How substitutions change a nanobody's predicted fit to a FeeM domain protein

The target is an N-acyl amino acid synthase FeeM catalytic core domain-containing protein from Lentisphaerota, and the binder is a nanobody (VHH). Nothing here comes from a binding experiment: structures and outcomes are all predictions.

Target sequence, possibly one domain of the full protein: MDFNYMYRFIQTQDISHAGCAYRLRYHVYCDEKKWLDAGGYPEGEEMDAYDGHSVIFLALDPEGNAVGTIRLIVKDDMISLPIGLNFNTGKQHFDNACEISRMAVPRNYRRGNVAIGLMRILFRHVLAHGDELEHVYISVEDRFLLALNLLGFEFIPIGPPAFCCGDVLVPSMLRAAELEPSLQRNNRRFYEWLMEDPHVMAAGKDNLLHVYTRTGDRKLAWKNGGA

Starting nanobody: QVQLQESGGGLVQPGGSLRLSCAASGDISSFPILGWYRQSPGKQRELVATINRGGATEHVYSVKGRFTISRENAKNAWYLQMNSLKPEDTGVYYCHALWKGRQSSWGQGTQVTVSS

This is the structural model for those sequences.
């Protein structure tokens, strides 16, 4: 079997991988969506201060081209998380916390399985670091939150929706300790797929989001986003 | 490694102004992200403002309209103009420069105290 027919998912390891992620973010956030002003990024690379405190994942197509990225900001003593600064979250303390942000998948890959593969490698990272990552935060539009909950995640809103990053987003939280139990309870088939090798995915015909949510809703799709 | 040094901190009355400066030991024109952070008493360090190579700025909500970040590549420096200061702005302010490979430099910090 030719290895060129498998998608790959990696954590960025060097400046070349990081550059691919920043160019993908520029393409989606500045060129396509215009959520950010392209004039602020003259090298065609979108990067912010949180990237210095983050784990970044990259999706590669069978030819080795970068076709998607997602970011996990890991709270440390040096930063506050964007969700706590951009939303009224009440009494959240953000201890041992991380925040999902900056999903960027180009339009021609968006209806496939790149996004769900990025979510898999990200959540497998959370599981591998459960001692350190107790709370997982996300701010997403409500259809994306619905998609996550239909997959079996138990993200719970933690404050009122607010306009952020080009849309009205719902600040939400998941307890890392509940990640495996909630998936096993709510969607065991998806959980079993999530626990397969997160670094490879055969190029396939099925839309896995639709398969694992068991929905005929053709409007249910992954959305780029997050602060 | 570029070394960073803050200046301009001090004691000021509520409603007053201060201008913080960050001086770099080398060329800053290629740095993707330059920023200011602060650490208030009893709290964790937080981002205050950033400016990128293209001059686009971001400020956190609590300082919007009062603080302005700027950069001066010719002097290898960037600044935080702080107006309408409040007691809750009290803290140690750090300048920060972030490279594309996720390497970064921090200054040593400068104390800002807003007290009547």
């Amino acid at each position: 079997m030719d290895f060129n027919y498998m998608y790959r998912f990696i954590q960025t390891q060097d400046i070349s991988h990081a550059g691919c992620a920043y160019r993908l973010r520029y393409h989606v956030y500045c060129d396509e969506k215009k959520w950010l002003d392209a004039g602020g990024y003259p090298e065609g690379e979108e990067m912010d201060a949180y990237d210095g405190h983050s784990v970044i994942f990259l999706a590669l197509d069978p030819e080795g081209n970068a076709v998607g990225t997602i970011r996990l900001i890991v709270k440390d003593d040096m930063i506050s998380l964007p969700i706590g600064l951009n939303f009224n979250t009440g009494k959240q303390h953000f201890d041992n916390a991380c925040e999902i942000s900056r999903m960027a998948v180009p339009r021609n890959y968006r209806r496939g399985n790149v996004a769900i593969g990025l979510m898999r490698i990200l959540f497998r990272h959370v599981l591998a670091h459960g001692d350190e990552l107790e709370h997982v935060y996300i701010s997403v539009e409500d259809r994306f939150l619905l998609a996550l909950n239909l997959l079996g995640f138990e993200f719970i809103p933690i404050g009122p929706p607010a306009f952020c990053c080009g849309d009205v987003l719902v600040p939400s939280m998941l307890r890392a300790a509940e990640l495996e139990p909630s998936l096993q309870r709510n969607n065991r088939r998806f959980y079993e797929w999530l626990m397969e090798d997160p670094h490879v995915m055969a190029a396939g015909k099925d839309n896995l989001l639709h398969v694992y949510t068991r929905t005929g809703d053709r409007k249910l799709a992954w959305k780029n986003g997050g602060a | 490694q570029v070394q960073l040094q803050e200046s301009g901190g001090g004691l000021v009355q509520p409603g007053g102004s201060l201008r913080l400066s960050c001086a770099a030991s080398g060329d800053i024109s290629s740095f993707p992200i330059l920023g200011w952070y602060r650490q208030s008493p009893g709290k964790q360090r937080e981002l205050v403002a950033t400016i990128n190579r293209g001059g686009a700025t971001e400020h956190v909500y609590s300082v919007k309209g009062r603080f302005t970040i700027s950069r001066e590549n010719a002097k290898n420096a960037w600044y935080l103009q702080m107006n309408s200061l409040k007691p809750e702005d009290t803290g140690v302010y750090y300048c920060h420069a972030l490279w594309k490979g996720r390497q970064s430099s921090w200054g040593q910090g400068t104390q800002v105290t807003v007290s009547s």

Residues are numbered sequentially along each chain, without an antibody numbering scheme. The starting design sits across target residues M47, D48 and A49, with binder P32 and I33 (CDR1) and L98 (CDR3) covering that stretch between them. In CDR2, binder N52 hydrogen bonds to the backbone of target G40, and binder R53 forms a salt bridge with target E43. In CDR3, binder K100 pairs with target E45, and binder R102 bonds to the backbone of target S54. The framework joins in too, with binder Y37, Q44, R45 and W106 along the target loop from K75 to S80.

Each mutant is made from, and compared with, the best design so far, called the baseline. Substitutions always refer to the binder.

1. K100Q underperforms the starting design in silico. The binder's lysine lies against target I15 and Y22 and forms a salt bridge with target E45. Glutamine is shorter and neutral, so losing the charge pair is a likely cause, although the mutant cannot be placed reliably on the target. K100 stays.

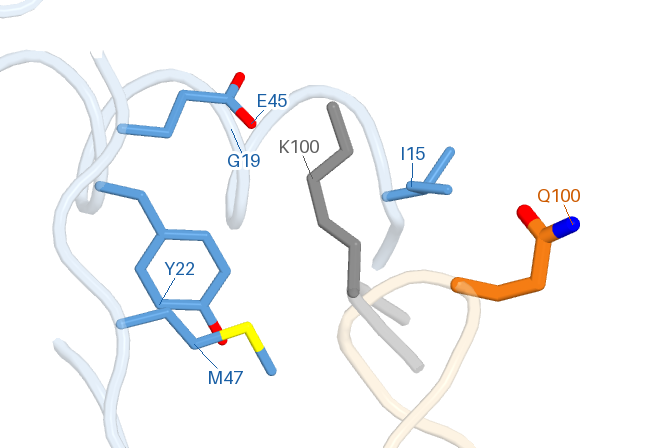
K100Q is overlaid on the baseline pose near target I15, Y22 and E45, with the old side chain gray, the new one orange and target residues blue. Dashes in these pictures mark polar contacts in a single prediction; a bond that most other predictions lack is treated as absent in the text.

2. K100R with S104H outperforms the baseline in silico, and both are carried forward. Binder R100 keeps the salt bridge to target E45, but gives up the lysine's packing and sits near the like charge of target R23. Binder S104 had no consistent partner, whereas histidine bonds to the backbone of target G52 and rests against target G52 and H53. Binder R102 also gains contact with target D51. The histidine's added reach is a plausible explanation, but neither substitution is tested alone.

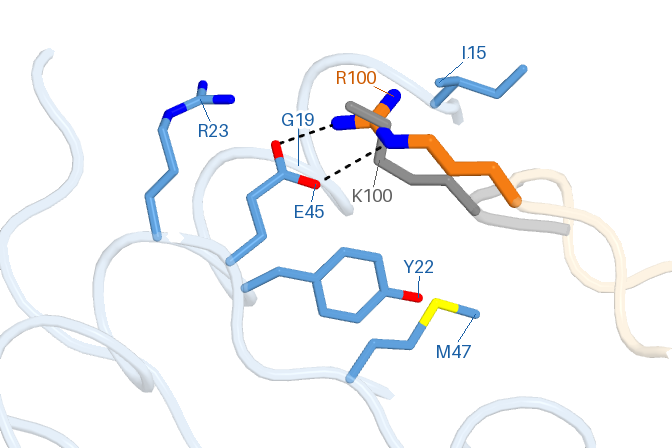
K100R is shown with target I15, Y22, R23 and E45.

3. The combination of I33V, G54N, R100P and H104S underperforms by a wide margin in silico and is dropped. Its placement is uncertain, leaving only the old contacts to go on. Proline cannot replace binder R100's salt bridge to target E45, and it constrains the CDR3 backbone. Serine removes the ring lying against target G52 and H53, valine shortens the side chain over target D48 and A49, and asparagine adds bulk beside target G40. The blame cannot be divided among them.

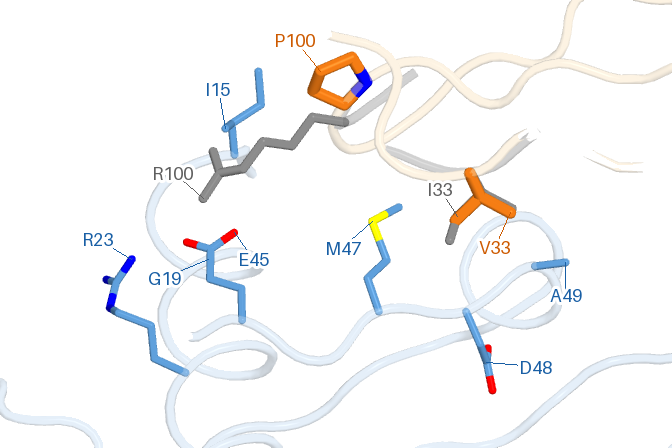
R100P and I33V are overlaid on the baseline pose near target R23, E45, M47, D48 and A49.

4. T50V, on its own, heavily underperforms the baseline in silico. Binder T50 in CDR2 only grazes target A49, yet the mutant has no dependable docked position. The contacts do not explain this. Valine is about the same size as threonine, so the missing hydroxyl may matter within the nanobody itself.

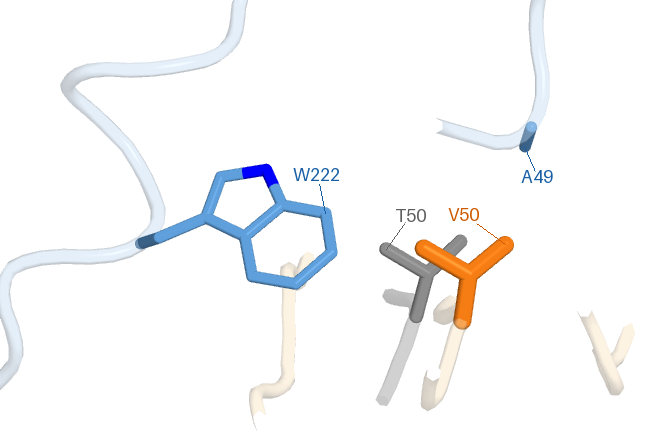
T50V is shown with target A49 and W222.

5. With L98E, the design underperforms badly in silico. Binder L98 nestles against target M47, A49 and G52, a largely nonpolar patch. No clear binding mode is predicted for the mutant, probably because glutamate would have to shed water there without a positive partner to compensate. The leucine stays.

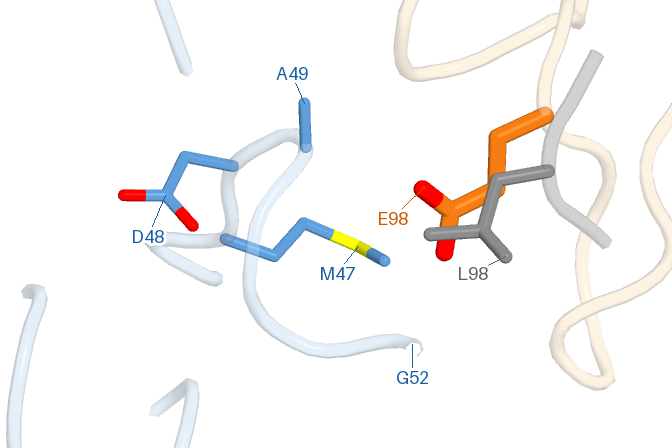
L98E appears beside target M47, D48, A49 and G52.

6. R53A paired with R100A greatly underperforms the baseline in silico. These binder arginines form salt bridges with target E43 and E45, respectively, on the same acidic loop. Alanine offers neither their reach nor their charge, and the complex becomes poorly defined. This fits a need for positive charge opposite that loop, though it does not isolate the share of binder R53.

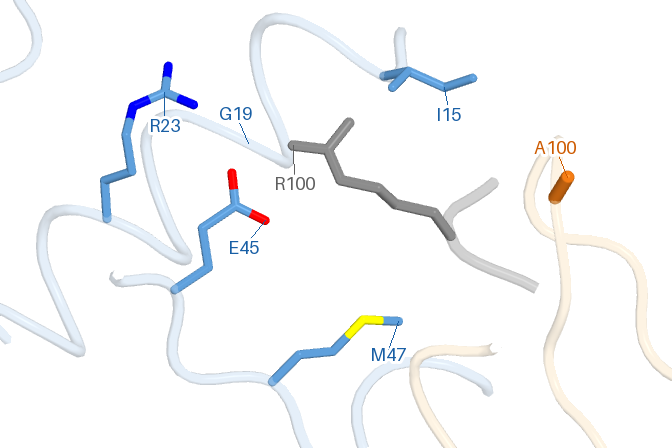
R100A is overlaid on the baseline pose near target I15, R23, E45 and M47.

7. The mutant carrying L98R and R102Y underperforms sharply in silico. In the baseline, binder R102 hydrogen bonds to the backbone of target D51 and S54, which tyrosine's lone hydroxyl would struggle to reproduce. Arginine at binder position 98 brings charge and bulk to the patch around target M47 and A49. Either could explain why the mutant finds no convincing position.

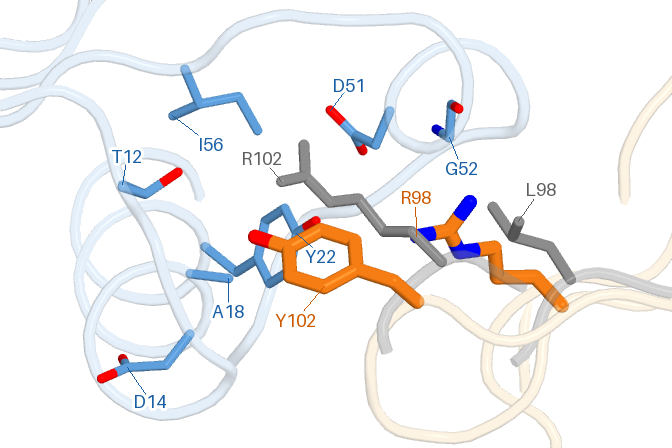
R102Y and L98R are shown with target T12, Y22, D51, G52 and I56.

8. P32T together with G54H underperforms the baseline by a large margin in silico. Binder P32 rests on target M47, while binder G54 skims target G39, G40 and P42. Threonine puts a polar group beside the methionine, and histidine puts a ring where there was no side chain. Crowding is plausible, but the mutant's placement is too uncertain to confirm it.

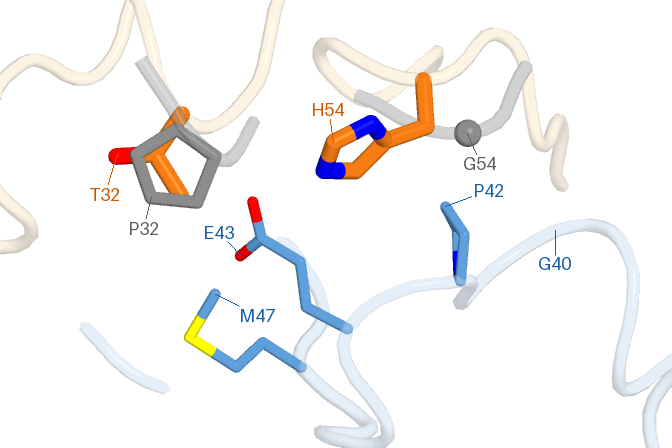
G54H and P32T appear with target G40, P42, E43 and M47.

9. Combining I33Y, T50R, R102Q and H104Q gives a mutant that severely underperforms in silico. Tyrosine and arginine add considerable bulk near target A49. The glutamines replace binder side chains that bond to the target backbone at D51, G52 and S54, and although glutamine can hydrogen bond, its reach and shape differ. With no trustworthy model of the complex, these effects cannot be separated, and the baseline stands.

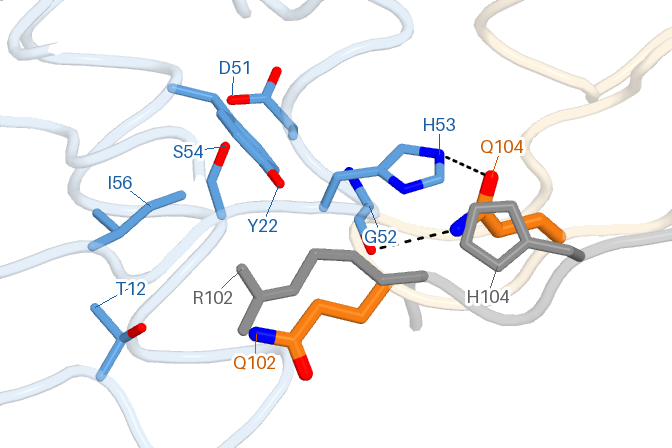
R102Q and H104Q are shown with target D51, G52, H53 and S54.

10. G54D alone strongly underperforms the baseline in silico. The binder's glycine makes only light contact with target G39, G40 and P42, but the mutant loses any well-defined placement. Glycine may permit a close approach or a CDR2 turn that other residues disfavor. That would also fit the mutants containing G54N and G54H, though both carry other substitutions.

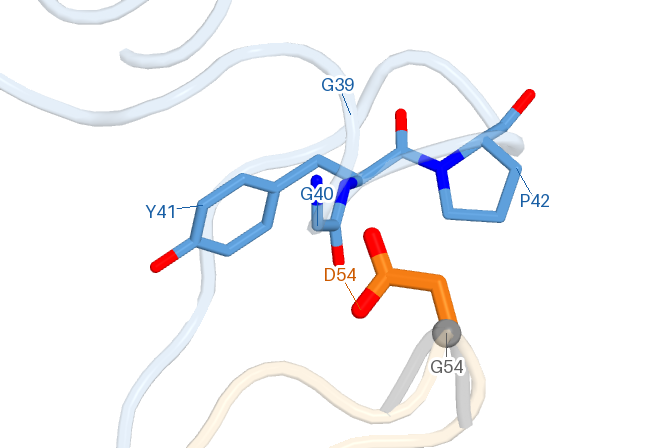
G54D is overlaid on the baseline pose beside target G39, G40, Y41 and P42.

11. W99T outperforms the baseline in silico and takes its place. Tryptophan and threonine both merely brush target M47 from this CDR3 position. The visible difference is at binder R102, which gains a hydrogen bond to target T12 and contact with target I56. The benefit may therefore be indirect, with the smaller residue letting CDR3 settle differently.

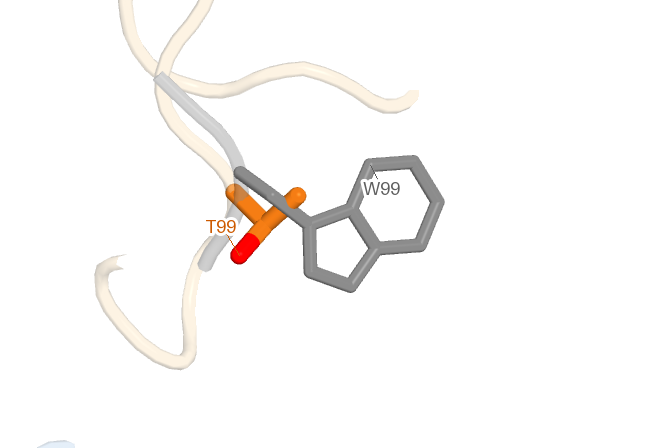
W99T is shown with no target residue close enough to draw.

12. Together, I33K, N52D, L98M and T99I underperform heavily in silico, and none is kept. Lysine introduces a charge where binder I33 covers target M47, D48 and A49. Aspartate lacks the amide hydrogens that binder N52 probably uses to bond to the backbone of target G40. Methionine and isoleucine reshape CDR3 near target M47. Any of these could contribute, and the mutant cannot be positioned with confidence.

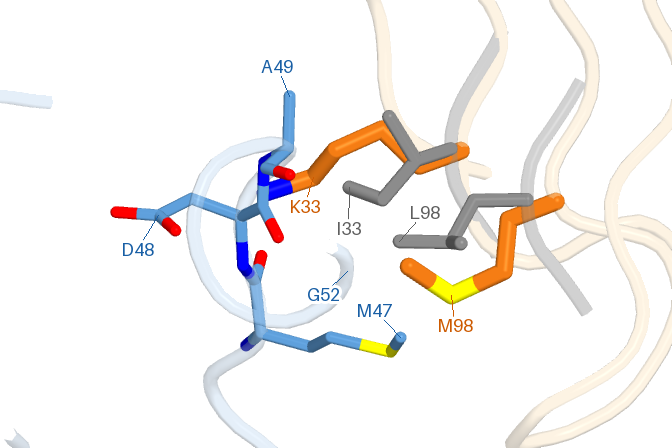
L98M and I33K are overlaid on the baseline pose near target M47, D48, A49 and G52.

13. The single substitution I33T underperforms the baseline by a long way in silico. Threonine keeps the branching of binder I33, but is smaller and presents a hydroxyl to target M47, D48 and A49. No reliable arrangement emerges for the mutant, which suggests that this CDR1 position needs a nonpolar side chain.

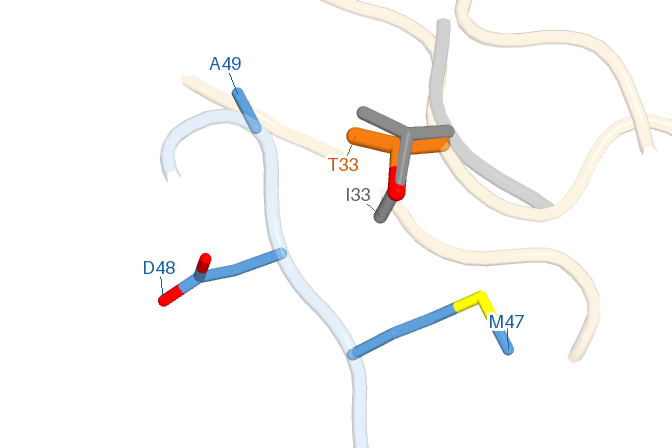
I33T is shown against target M47, D48 and A49.

14. P32A outperforms by a wide margin in silico and becomes the baseline. Alanine touches target M47, as proline did. Elsewhere, binder R102 regains a hydrogen bond to the backbone of target D51, while binder R53 loses its packing against target E43. These modest shifts do not account for so large a gain, though removing the proline ring may let CDR1 relax.

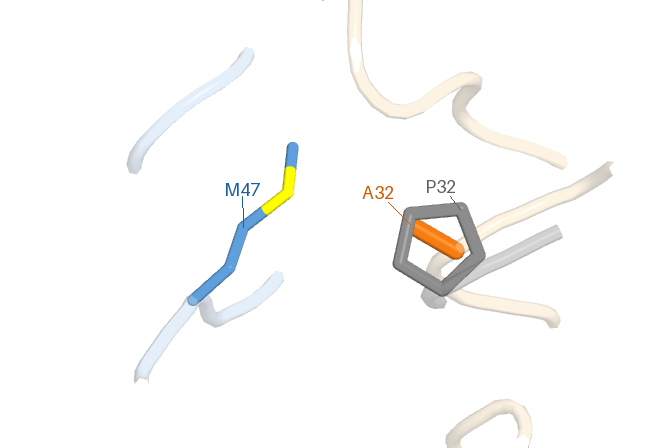
P32A is shown next to target M47.

15. The mutant with S29L, A32P, I33V and N52S outperforms the baseline in silico, so the whole set is carried forward. Binder S52 keeps the hydrogen bond to the backbone of target G40 and adds contact with target Y41. Binder G54 now bonds backbone to backbone with target G40, binder A56 shifts from target G40 to Y41, and binder R53 again lies against target E43. The shorter serine plausibly lets CDR2 draw closer. Binder V33 covers target M47, D48 and A49, so valine is acceptable in this setting, while binder L29 has no consistent target contact. Proline returns to binder position 32, still against target M47, and whether it helps or is carried by the other substitutions is unresolved.

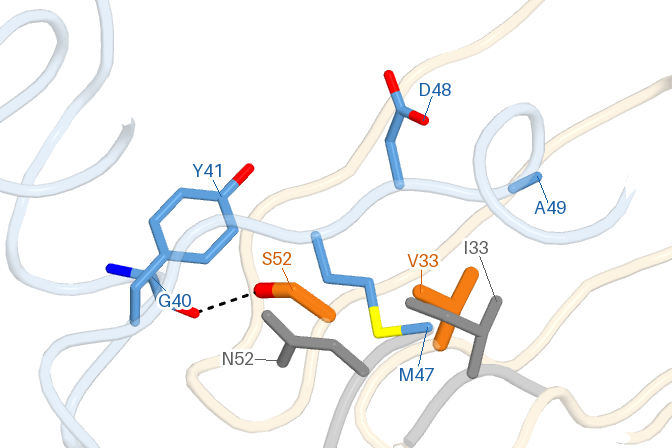
I33V and N52S are shown with target G40, Y41, M47, D48 and A49.

16. S52G with T99N greatly underperforms the baseline in silico and is discarded. Glycine at binder position 52 loses both the hydrogen bond to target G40 and the contact with target Y41, although binder A56 regains contact with target G40. Binder N99 only grazes target M47, just as threonine did. The lost serine is the likelier cause, but position 99 has already mattered without much direct contact.

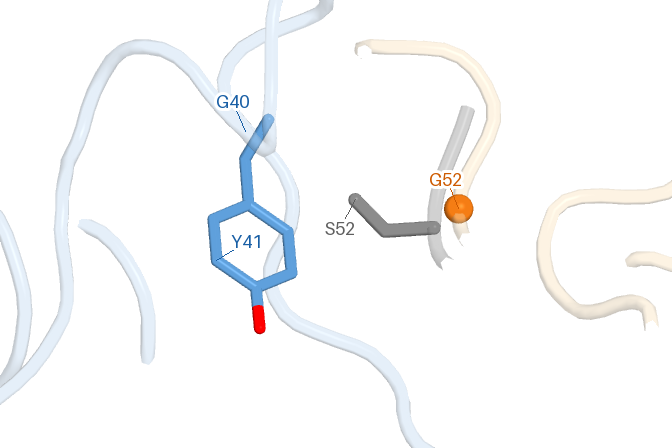
S52G is shown beside target G40 and Y41.

The best design overall is mutant 15, which far outperforms the starting nanobody in silico and has a confidently predicted interface. It differs from the start by S29L, I33V, N52S, W99T, K100R and S104H.

Final sequence: QVQLQESGGGLVQPGGSLRLSCAASGDILSFPVLGWYRQSPGKQRELVATISRGGATEHVYSVKGRFTISRENAKNAWYLQMNSLKPEDTGVYYCHALTRGRQHSWGQGTQVTVSS

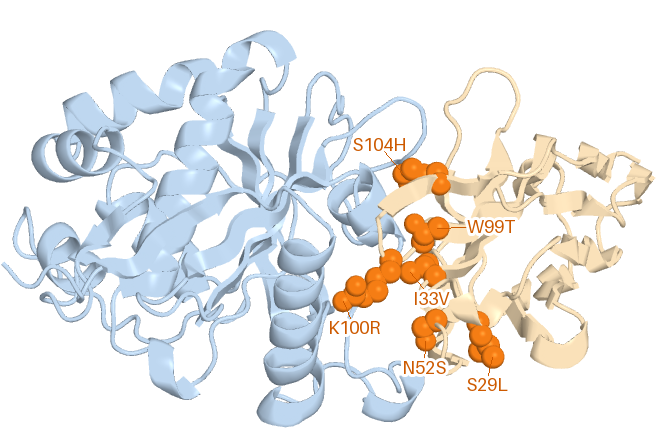
The whole final complex is shown with the target pale blue, the binder pale orange and the side chains that differ from the start as orange spheres.

For this target, the predictions favor a nonpolar center: leucine at binder position 98 and valine or isoleucine at 33, covering target M47 and A49. Beside it, they favor positive side chains at binder positions 53 and 100, facing target E43 and E45. In CDR2, the preferred arrangement is a small hydrogen-bonding residue at 52 and glycine at 54, close against target G40 and Y41. In CDR3, the best design uses R102 and H104 to bond to the target backbone from D51 to S54. Its framework adds contacts with target Y50, K75, D77, M78 and L85, which no substitution tests directly.

Some preferences are not evident from the contacts. Threonine is favored over tryptophan at binder position 99 and over valine at 50, and alanine beats proline at 32 in the only direct comparison, even though the best design has proline. The predictions argue against charged or polar residues at binder positions 33 and 98, against neutralizing the salt-bridge partners, against stripping the side chain from position 52, and against adding one at 54.